Interviewer: What is the target, and where does the binder sit?

Designer: The target is a terminase, or possibly one domain of it. The binder, a nanobody, covers a largely hydrophobic patch of helices and loops, with exposed backbone and a few charged side chains. Every structure and outcome here is computed, and none is measured.

Interviewer: The target sequence is: MSQPSSPDYTPREYFRSYHARDKRWACIVAHRRAGKTVATVFDLLTCALGTKKANARYAYIAPYYSQAKAVAWDYLKRFSAPVAAKVIESELSVELFNGSRVRLFGADNPDALRGIYLDGVVLDEYGDQRPTVWGEIIRPLLTDRKGWATFIGTP

The starting nanobody is: QVQLQESGGGLVQAGGSLRLSCAASGRTDSIEAMAWFRQTPGKEREFVAAINFRVGIILYADSVKGRLTISRGNAKNTVSLQMNVLKPDDTAVYYCAASRYEGDELEYYWGQGTQVTVSS

Folding the sequences together gives this model.
Amino acid sequence: MSQPSSPDYTPREYFRSYHARDKRWACIVAHRRAGKTVATVFDLLTCALGTKKANARYAYIAPYYSQAKAVAWDYLKRFSAPVAAKVIESELSVELFNGSRVRLFGADNPDALRGIYLDGVVLDEYGDQRPTVWGEIIRPLLTDRKGWATFIGTP
Amino acid sequence: QVQLQESGGGLVQAGGSLRLSCAASGRTDSIEAMAWFRQTPGKEREFVAAINFRVGIILYADSVKGRLTISRGNAKNTVSLQMNVLKPDDTAVYYCAASRYEGDELEYYWGQGTQVTVSS
């Protein structure tokens, strides 16, 4: 049964463990392209809002910075408006009233991730990202906080 | 400038129900979203529930999911918070909030708060 309160959008998620030894990793495959981005931004925001961790940090990473800005930024701003304390356009970043931050990045500019930590990350269109960006740059940012990762792609 | 007025707070026994209401006045034509927060003495203000009028999404804190329901009120720029199966831990001052964009800047407005007290 579909939910009647979701006009023109029905979220669907498929979860798979990435690196099956660690349940912190998941993979989501969606039927609809626009619905996948909306669901992903919404899910990321709800995780950031629900965390008990202090000063938690979350990232959404597209293959390109321009793609993250074009596709995900407006959704992030609109969905977070009820709970945002700061919106920083130049960084594509929203800080929530609970101190959590959600920021958008492109895998094509991994230097922007230098010096941060992450409590959670979504890698969108992961098949179009270089594996070394995940393995050498993003994965280490999750270690100290025992953060989670969600990998999203279409076949 | 947006002004917010909460109503409906009070004393209720555990397991009971209350309905809070919040109405916005002033520059209400561009309100993006409205929300409820709550605060107990000695703690930081905690998010409860929110609704974004433009995109129609609703958010809940995990601690209230399934018991508290935010909805649009009958009047424009009004929200309600139906509070069911109330627990002593729900005792707090409940604040209405509204947000709007002025250009690229997010403006945020707070009500005065309404006390909810849940006795065992």
């Amino acid at each position: 049964m579909s939910q009647p309160s979701s006009p023109d959008y029905t979220p669907r998620e498929y979860f798979r463990s990435y690196h099956a030894r660690d349940k912190r990793w998941a993979c989501i495959v969606a039927h609809r392209r626009a619905g996948k981005t909306v669901a992903t931004v919404f899910d990321l925001l709800t995780c950031a809002l629900g965390t008990k961790k202090a000063n938690a940090r979350y990232a959404y990473i597209a293959p390109y910075y321009s793609q993250a800005k074009a596709v995900a930024w407006d959704y992030l701003k609109r969905f977070s408006a009820p709970v945002a304390a700061k919106v920083i356009e130049s960084e594509l970043s929203v800080e929530l009233f609970n101190g959590s931050r959600v920021r958008l990045f492109g895998a094509d500019n991994p230097d922007a991730l230098r010096g941060i930590y992450l409590d959670g990350v979504v890698l969108d269109e992961y098949g179009d990202q270089r594996p070394t960006v995940w393995g050498e740059i993003i994965r280490p940012l999750l270690t100290d906080r025992k953060g989670w990762a969600t990998f999203i792609g279409t076949p | 400038q947006v002004q917010l007025q909460e109503s409906g707070g009070g004393l209720v026994q555990a397991g009971g129900s209350l309905r809070l209401s919040c109405a916005a006045s002033g520059r209400t034509d561009s309100i993006e979203a409205m929300a409820w927060f709550r605060q107990t003495p000695g703690k930081e203000r905690e998010f409860v529930a929110a609704i974004n009028f433009r995109v129609g999404i609703i958010l809940y804190a995990d601690s209230v999911k399934g018991r508290l329901t935010i909805s649009r009120g009958n009047a424009k720029n009004t929200v309600s918070l139906q509070m069911n199966v109330l627990k002593p831990d729900d005792t707090a001052v409940y604040y209405c909030a509204a947000s709007r964009y002025e250009g690229d800047e997010l403006e945020y407005y707070w009500g005065q708060g309404t006390q909810v007290t849940v006795s065992s």

Numbering runs sequentially along each chain, without an antibody scheme. What happens with A50T in CDR2 and Y101M in CDR3?

Designer: The pair is predicted to diminish binding, so the starting design stays. There, A50 rests against target P82, and Y101 hydrogen-bonds to the backbone of target K77. The variant has no reliable pose. Threonine may crowd the proline, but either mutation could be responsible.

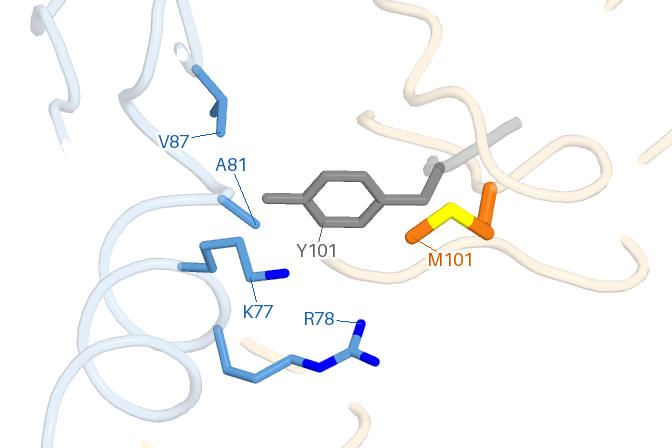
Y101M on the earlier pose, with the old side chain gray, the new one orange, and target K77, R78, A81 and V87 blue. Each close-up shows one of several predicted models, with close polar atoms joined by dashes; the text goes by what most predictions agree on, which may be fewer bonds.

Interviewer: And M34I in CDR1 with Y101F?

Designer: This variant is more likely to bind, by the model, and becomes the best design so far. M34 only grazes target P82, and I34 makes no lasting contact. F101 trades the backbone hydrogen bond for packing against target K77 and A81, and binder L106 now reaches A81 too. Nonpolar packing may suit this spot, though neither mutation can be credited alone.

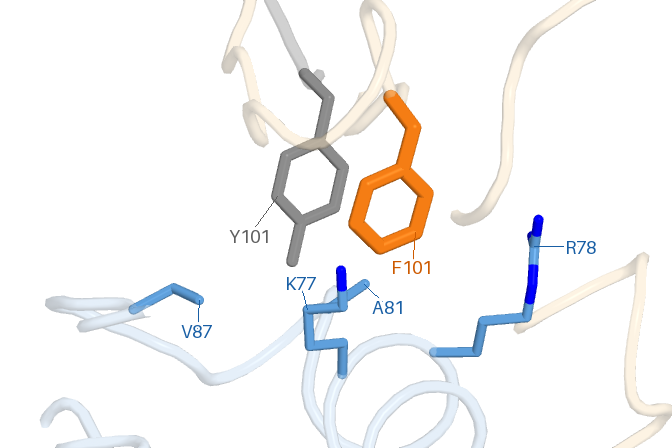
Y101F beside target K77, R78, A81 and V87.

Interviewer: What about L59F in CDR2 with S99I in CDR3?

Designer: They are predicted to diminish binding sharply, and both are dropped. L59 lies against target F42, while S99 just brushes target A81 and P82. Both replacements are bulkier and may not fit, but the variant cannot be placed with confidence.

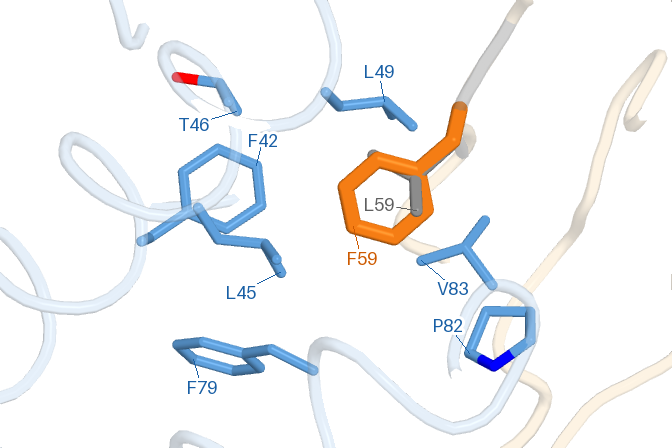
L59F on the earlier pose, near target F42, T46, L49 and F79.

Interviewer: How does A35M, in CDR1, fare alone?

Designer: By the model, it is far less likely to bind, so alanine stays. A35 sits barely within reach of target P82. No dependable pose emerges with methionine, and my inference is that there is too little room for its long side chain.

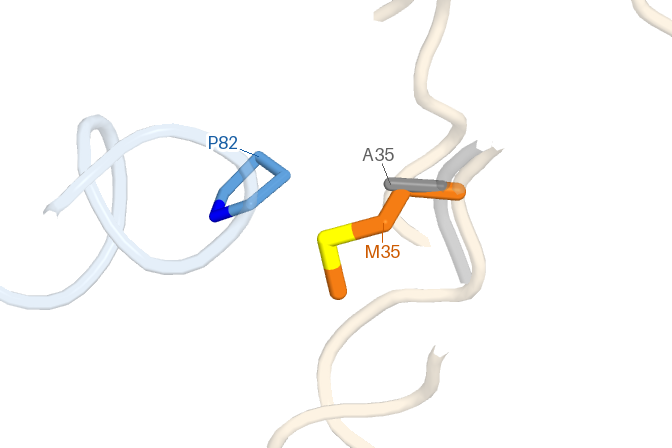
A35M on the earlier pose, near target P82.

Interviewer: What do L106M and Y108F do in CDR3?

Designer: Together they are predicted to diminish binding greatly, and neither is kept. L106 touches target A81 and V87, and Y108 hydrogen-bonds to the target backbone at A81 and A84. Phenylalanine lacks tyrosine's hydroxyl, and methionine is more flexible than leucine. Either could loosen the loop's hold, but the new pose is too uncertain to tell.

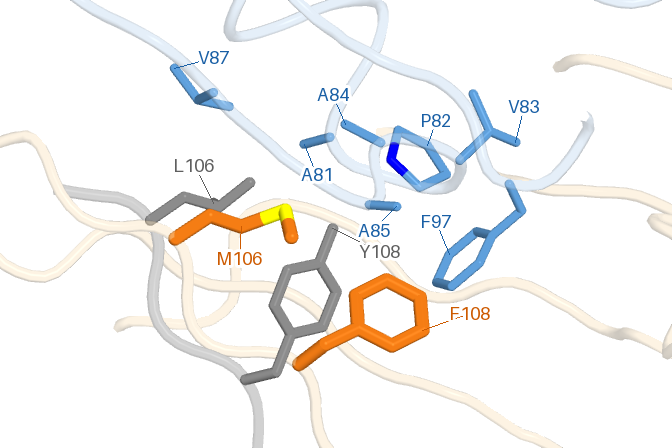
Y108F and L106M with target A81, P82, A84, V87 and F97.

Interviewer: And E32H in CDR1 with L106S?

Designer: That variant is much less likely to bind, by the model, and is set aside. It has no trustworthy pose. Histidine removes the negative charge behind E32's salt bridge to target R78, and serine removes the hydrophobic bulk that meets target A81 and V87. Either loss could matter.

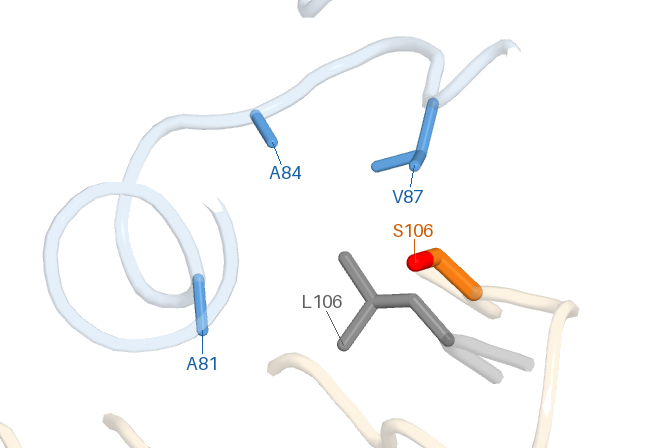
L106S with target A81, A84 and V87.

Interviewer: What comes of R100L and E105D, both in CDR3?

Designer: They are predicted to boost binding, and both carry forward. Neither position makes steady contact with the target before or after, so the contacts don't explain the gain. An effect on the loop's shape or charge is possible.

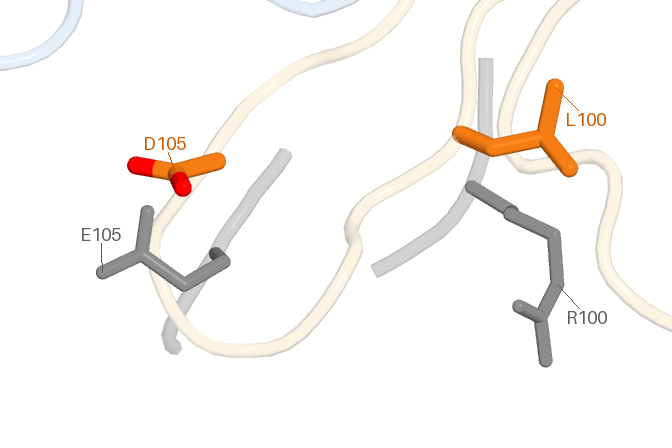
R100L and E105D, with no target residue close enough to draw.

Interviewer: How about A33Y in CDR1 with Y108N?

Designer: The model makes this variant far less likely to bind, so it is dropped. A33 sits against target P82. Y108 hydrogen-bonds to the backbone of target A81 and A84, and leans on P82, A84 and F97. Tyrosine at 33 may crowd the proline, and asparagine at 108 may fall short of its partners, but there is no reliable pose to check.

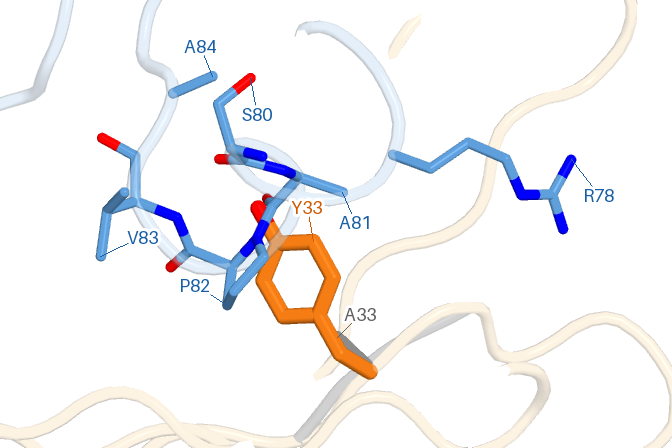
A33Y on the earlier pose, near target R78, A81 and P82.

Interviewer: What does N52Y do in CDR2?

Designer: It is predicted to diminish binding, and asparagine stays. N52 hydrogen-bonds to the backbone of target R78, whereas tyrosine bonds to that of F79 and presses against F79 and P82. Binder S99 gains contact with target A81, and binder D104 a salt bridge to K77. However, binder V55, L59 and L106 lose contact with target R78, V83 and A84, respectively. Fitting the ring seems to cost packing elsewhere.

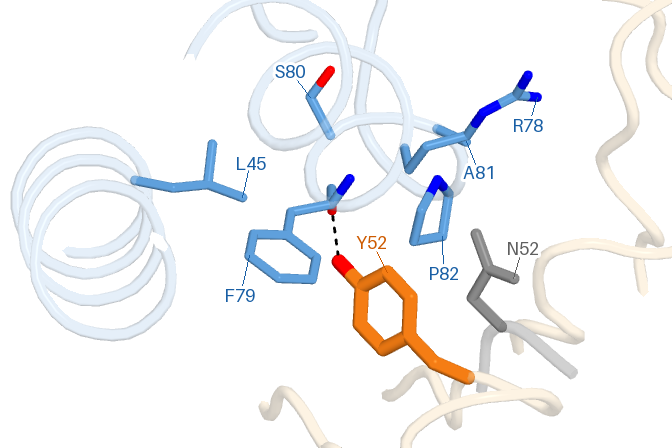
N52Y with target R78, F79 and P82.

Interviewer: And D104S in CDR3?

Designer: Predicted binding is about the same, so it isn't adopted. D104 touches target E89, putting two negative charges close together. Serine keeps the contact without the charge, and binder R54 gains packing against target R78. The repulsion apparently costs little.

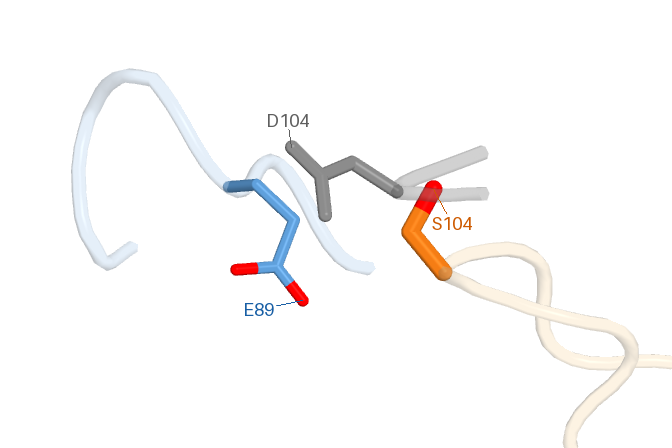
D104S beside target E89.

Interviewer: What about R54Q in CDR2?

Designer: By the model, it is about as likely to bind as the best design so far, which keeps its arginine. R54 lies near target R78, another positive charge. Neutral glutamine packs against R78 instead, with no clear benefit, perhaps because water already screens the two charges.

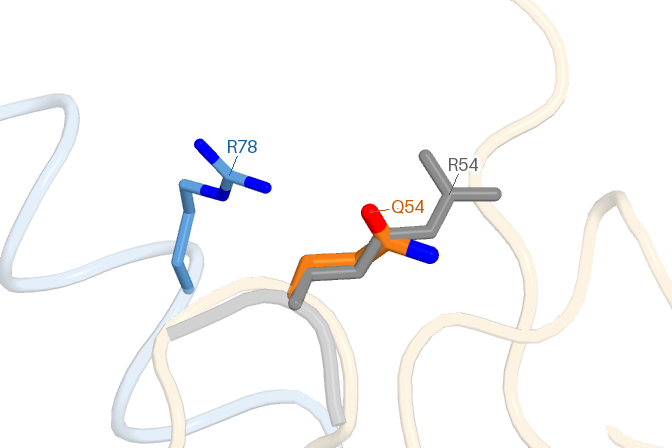
R54Q beside target R78, with the old binder laid onto the new pose.

Interviewer: How does I57T, also in CDR2, fare?

Designer: This mutation is predicted to boost binding, and it is kept. Threonine touches the same target rings as isoleucine, F42 and F79. It is similarly branched but smaller and more polar, and the unchanged contacts don't show why that helps.

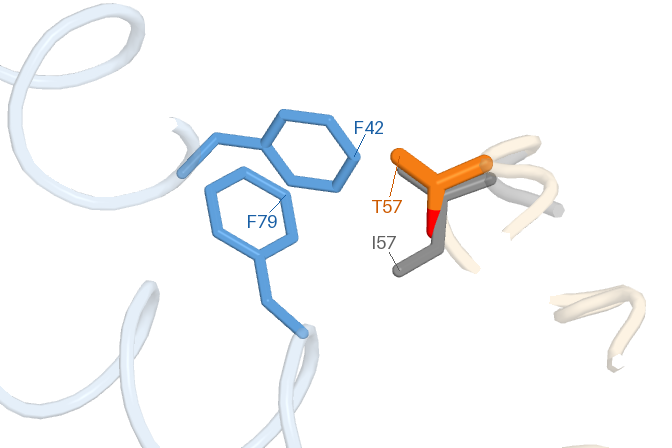
I57T with target F42 and F79.

Interviewer: And Y108H in CDR3?

Designer: The variant is more likely to bind, by the model, and becomes the best design so far. Y108 hydrogen-bonds to the backbone of target A81, V83 and A84, and touches P82, A84 and F97. Histidine retains just the A84 bond and the F97 contact, while binder S99 gains packing against target A81. A smaller ring that can still hydrogen-bond may fit more comfortably.

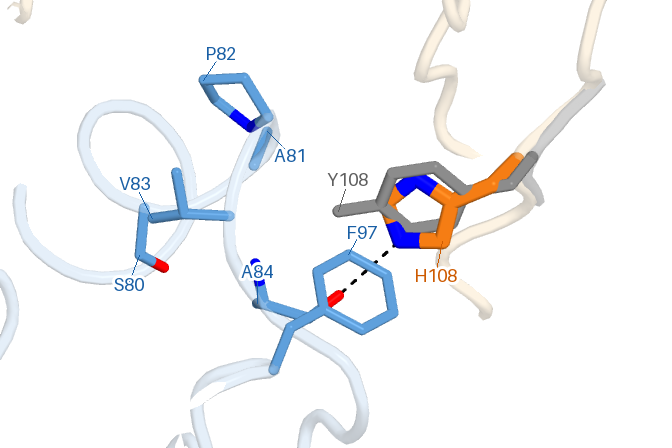
Y108H with target A81, P82, V83, A84 and F97.

Interviewer: What happens with R54L and L59A in CDR2?

Designer: They are predicted to diminish binding severely, and neither is kept. L54 packs against target R78, which R54 only skims, but A59 gives up leucine's contacts with target F42 and L49. The pose shifts: binder V55 leaves target R78, binder T57 leaves F79, and binder F101 swaps A81 for R78. Since glutamine is tolerated at 54, I suspect L59A, though no variant isolates it.

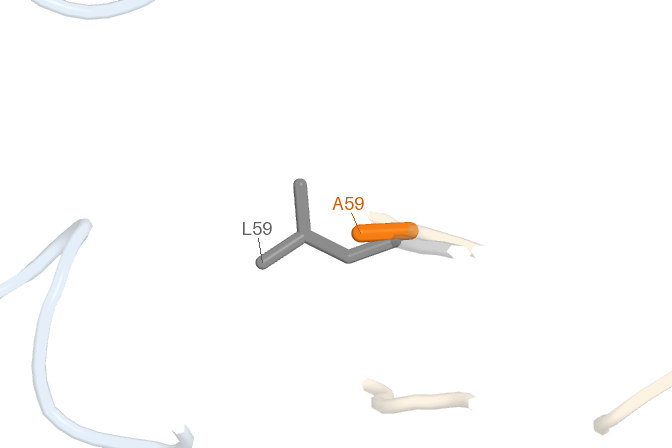
L59A, with the old binder laid onto the new pose and no target residue close enough to draw.

Interviewer: And A33W in CDR1?

Designer: It leaves the nanobody less likely to bind, by the model, so alanine stays. Tryptophan keeps the contact with target P82, adds F79 and hydrogen-bonds to the backbone of R78. But binder N52 loses its own bond to that backbone, and binder V55 loses target R78 and F79. The large ring appears to displace useful neighbours.

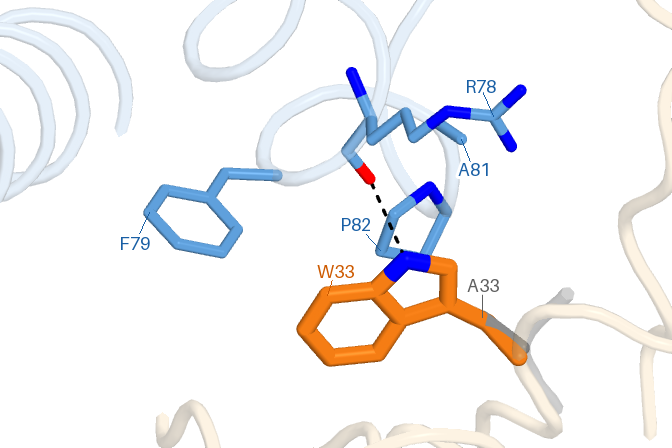
A33W with target R78, F79, A81 and P82.

Interviewer: Which design is best overall?

Designer: The one carrying M34I, I57T, R100L, Y101F, E105D and Y108H. By the model, it is far more likely to bind than the start, and its interface is predicted with confidence. Its sequence is: QVQLQESGGGLVQAGGSLRLSCAASGRTDSIEAIAWFRQTPGKEREFVAAINFRVGTILYADSVKGRLTISRGNAKNTVSLQMNVLKPDDTAVYYCAASLFEGDDLEHYWGQGTQVTVSS

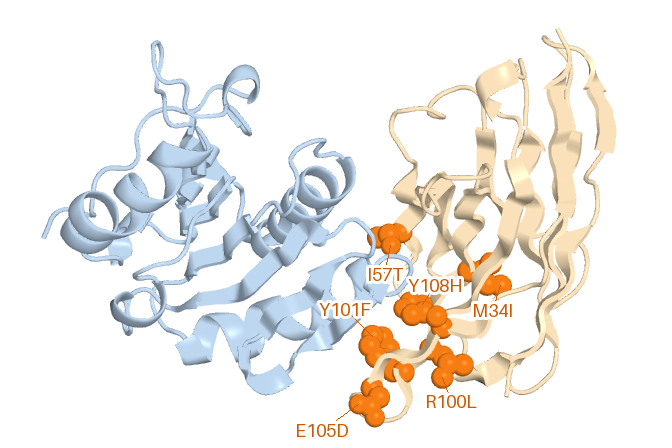
The final complex, with the target pale blue, the binder pale orange, and side chains that differ from the start as orange spheres.

Interviewer: What does this target want from a binder?

Designer: The predictions favor hydrophobic cover across the patch: binder L59 on target F42 and L49, F101 on K77 and A81, and L106 on A81, A84 and V87. The framework joins in, with F47 on target L49 and V83, and F37 and W110 on target F97. Compact, branched V55 and T57 meet target F79.

They also favor retaining polar links: an acid at binder 32 for target R78, and N52 and S99 for the backbone of R78 and A81. At binder 108, a small hydrogen-bonding ring serves both target A84 and F97.

Removing the like charges at binder 54 or 104 offers little, and shortening the leucines at 59 or 106 looks risky, though that evidence comes from paired mutations. Above all, the predictions favor avoiding bulk around target P82, by keeping binder 33, 35 and 52 small, and probably 50 and 99 too.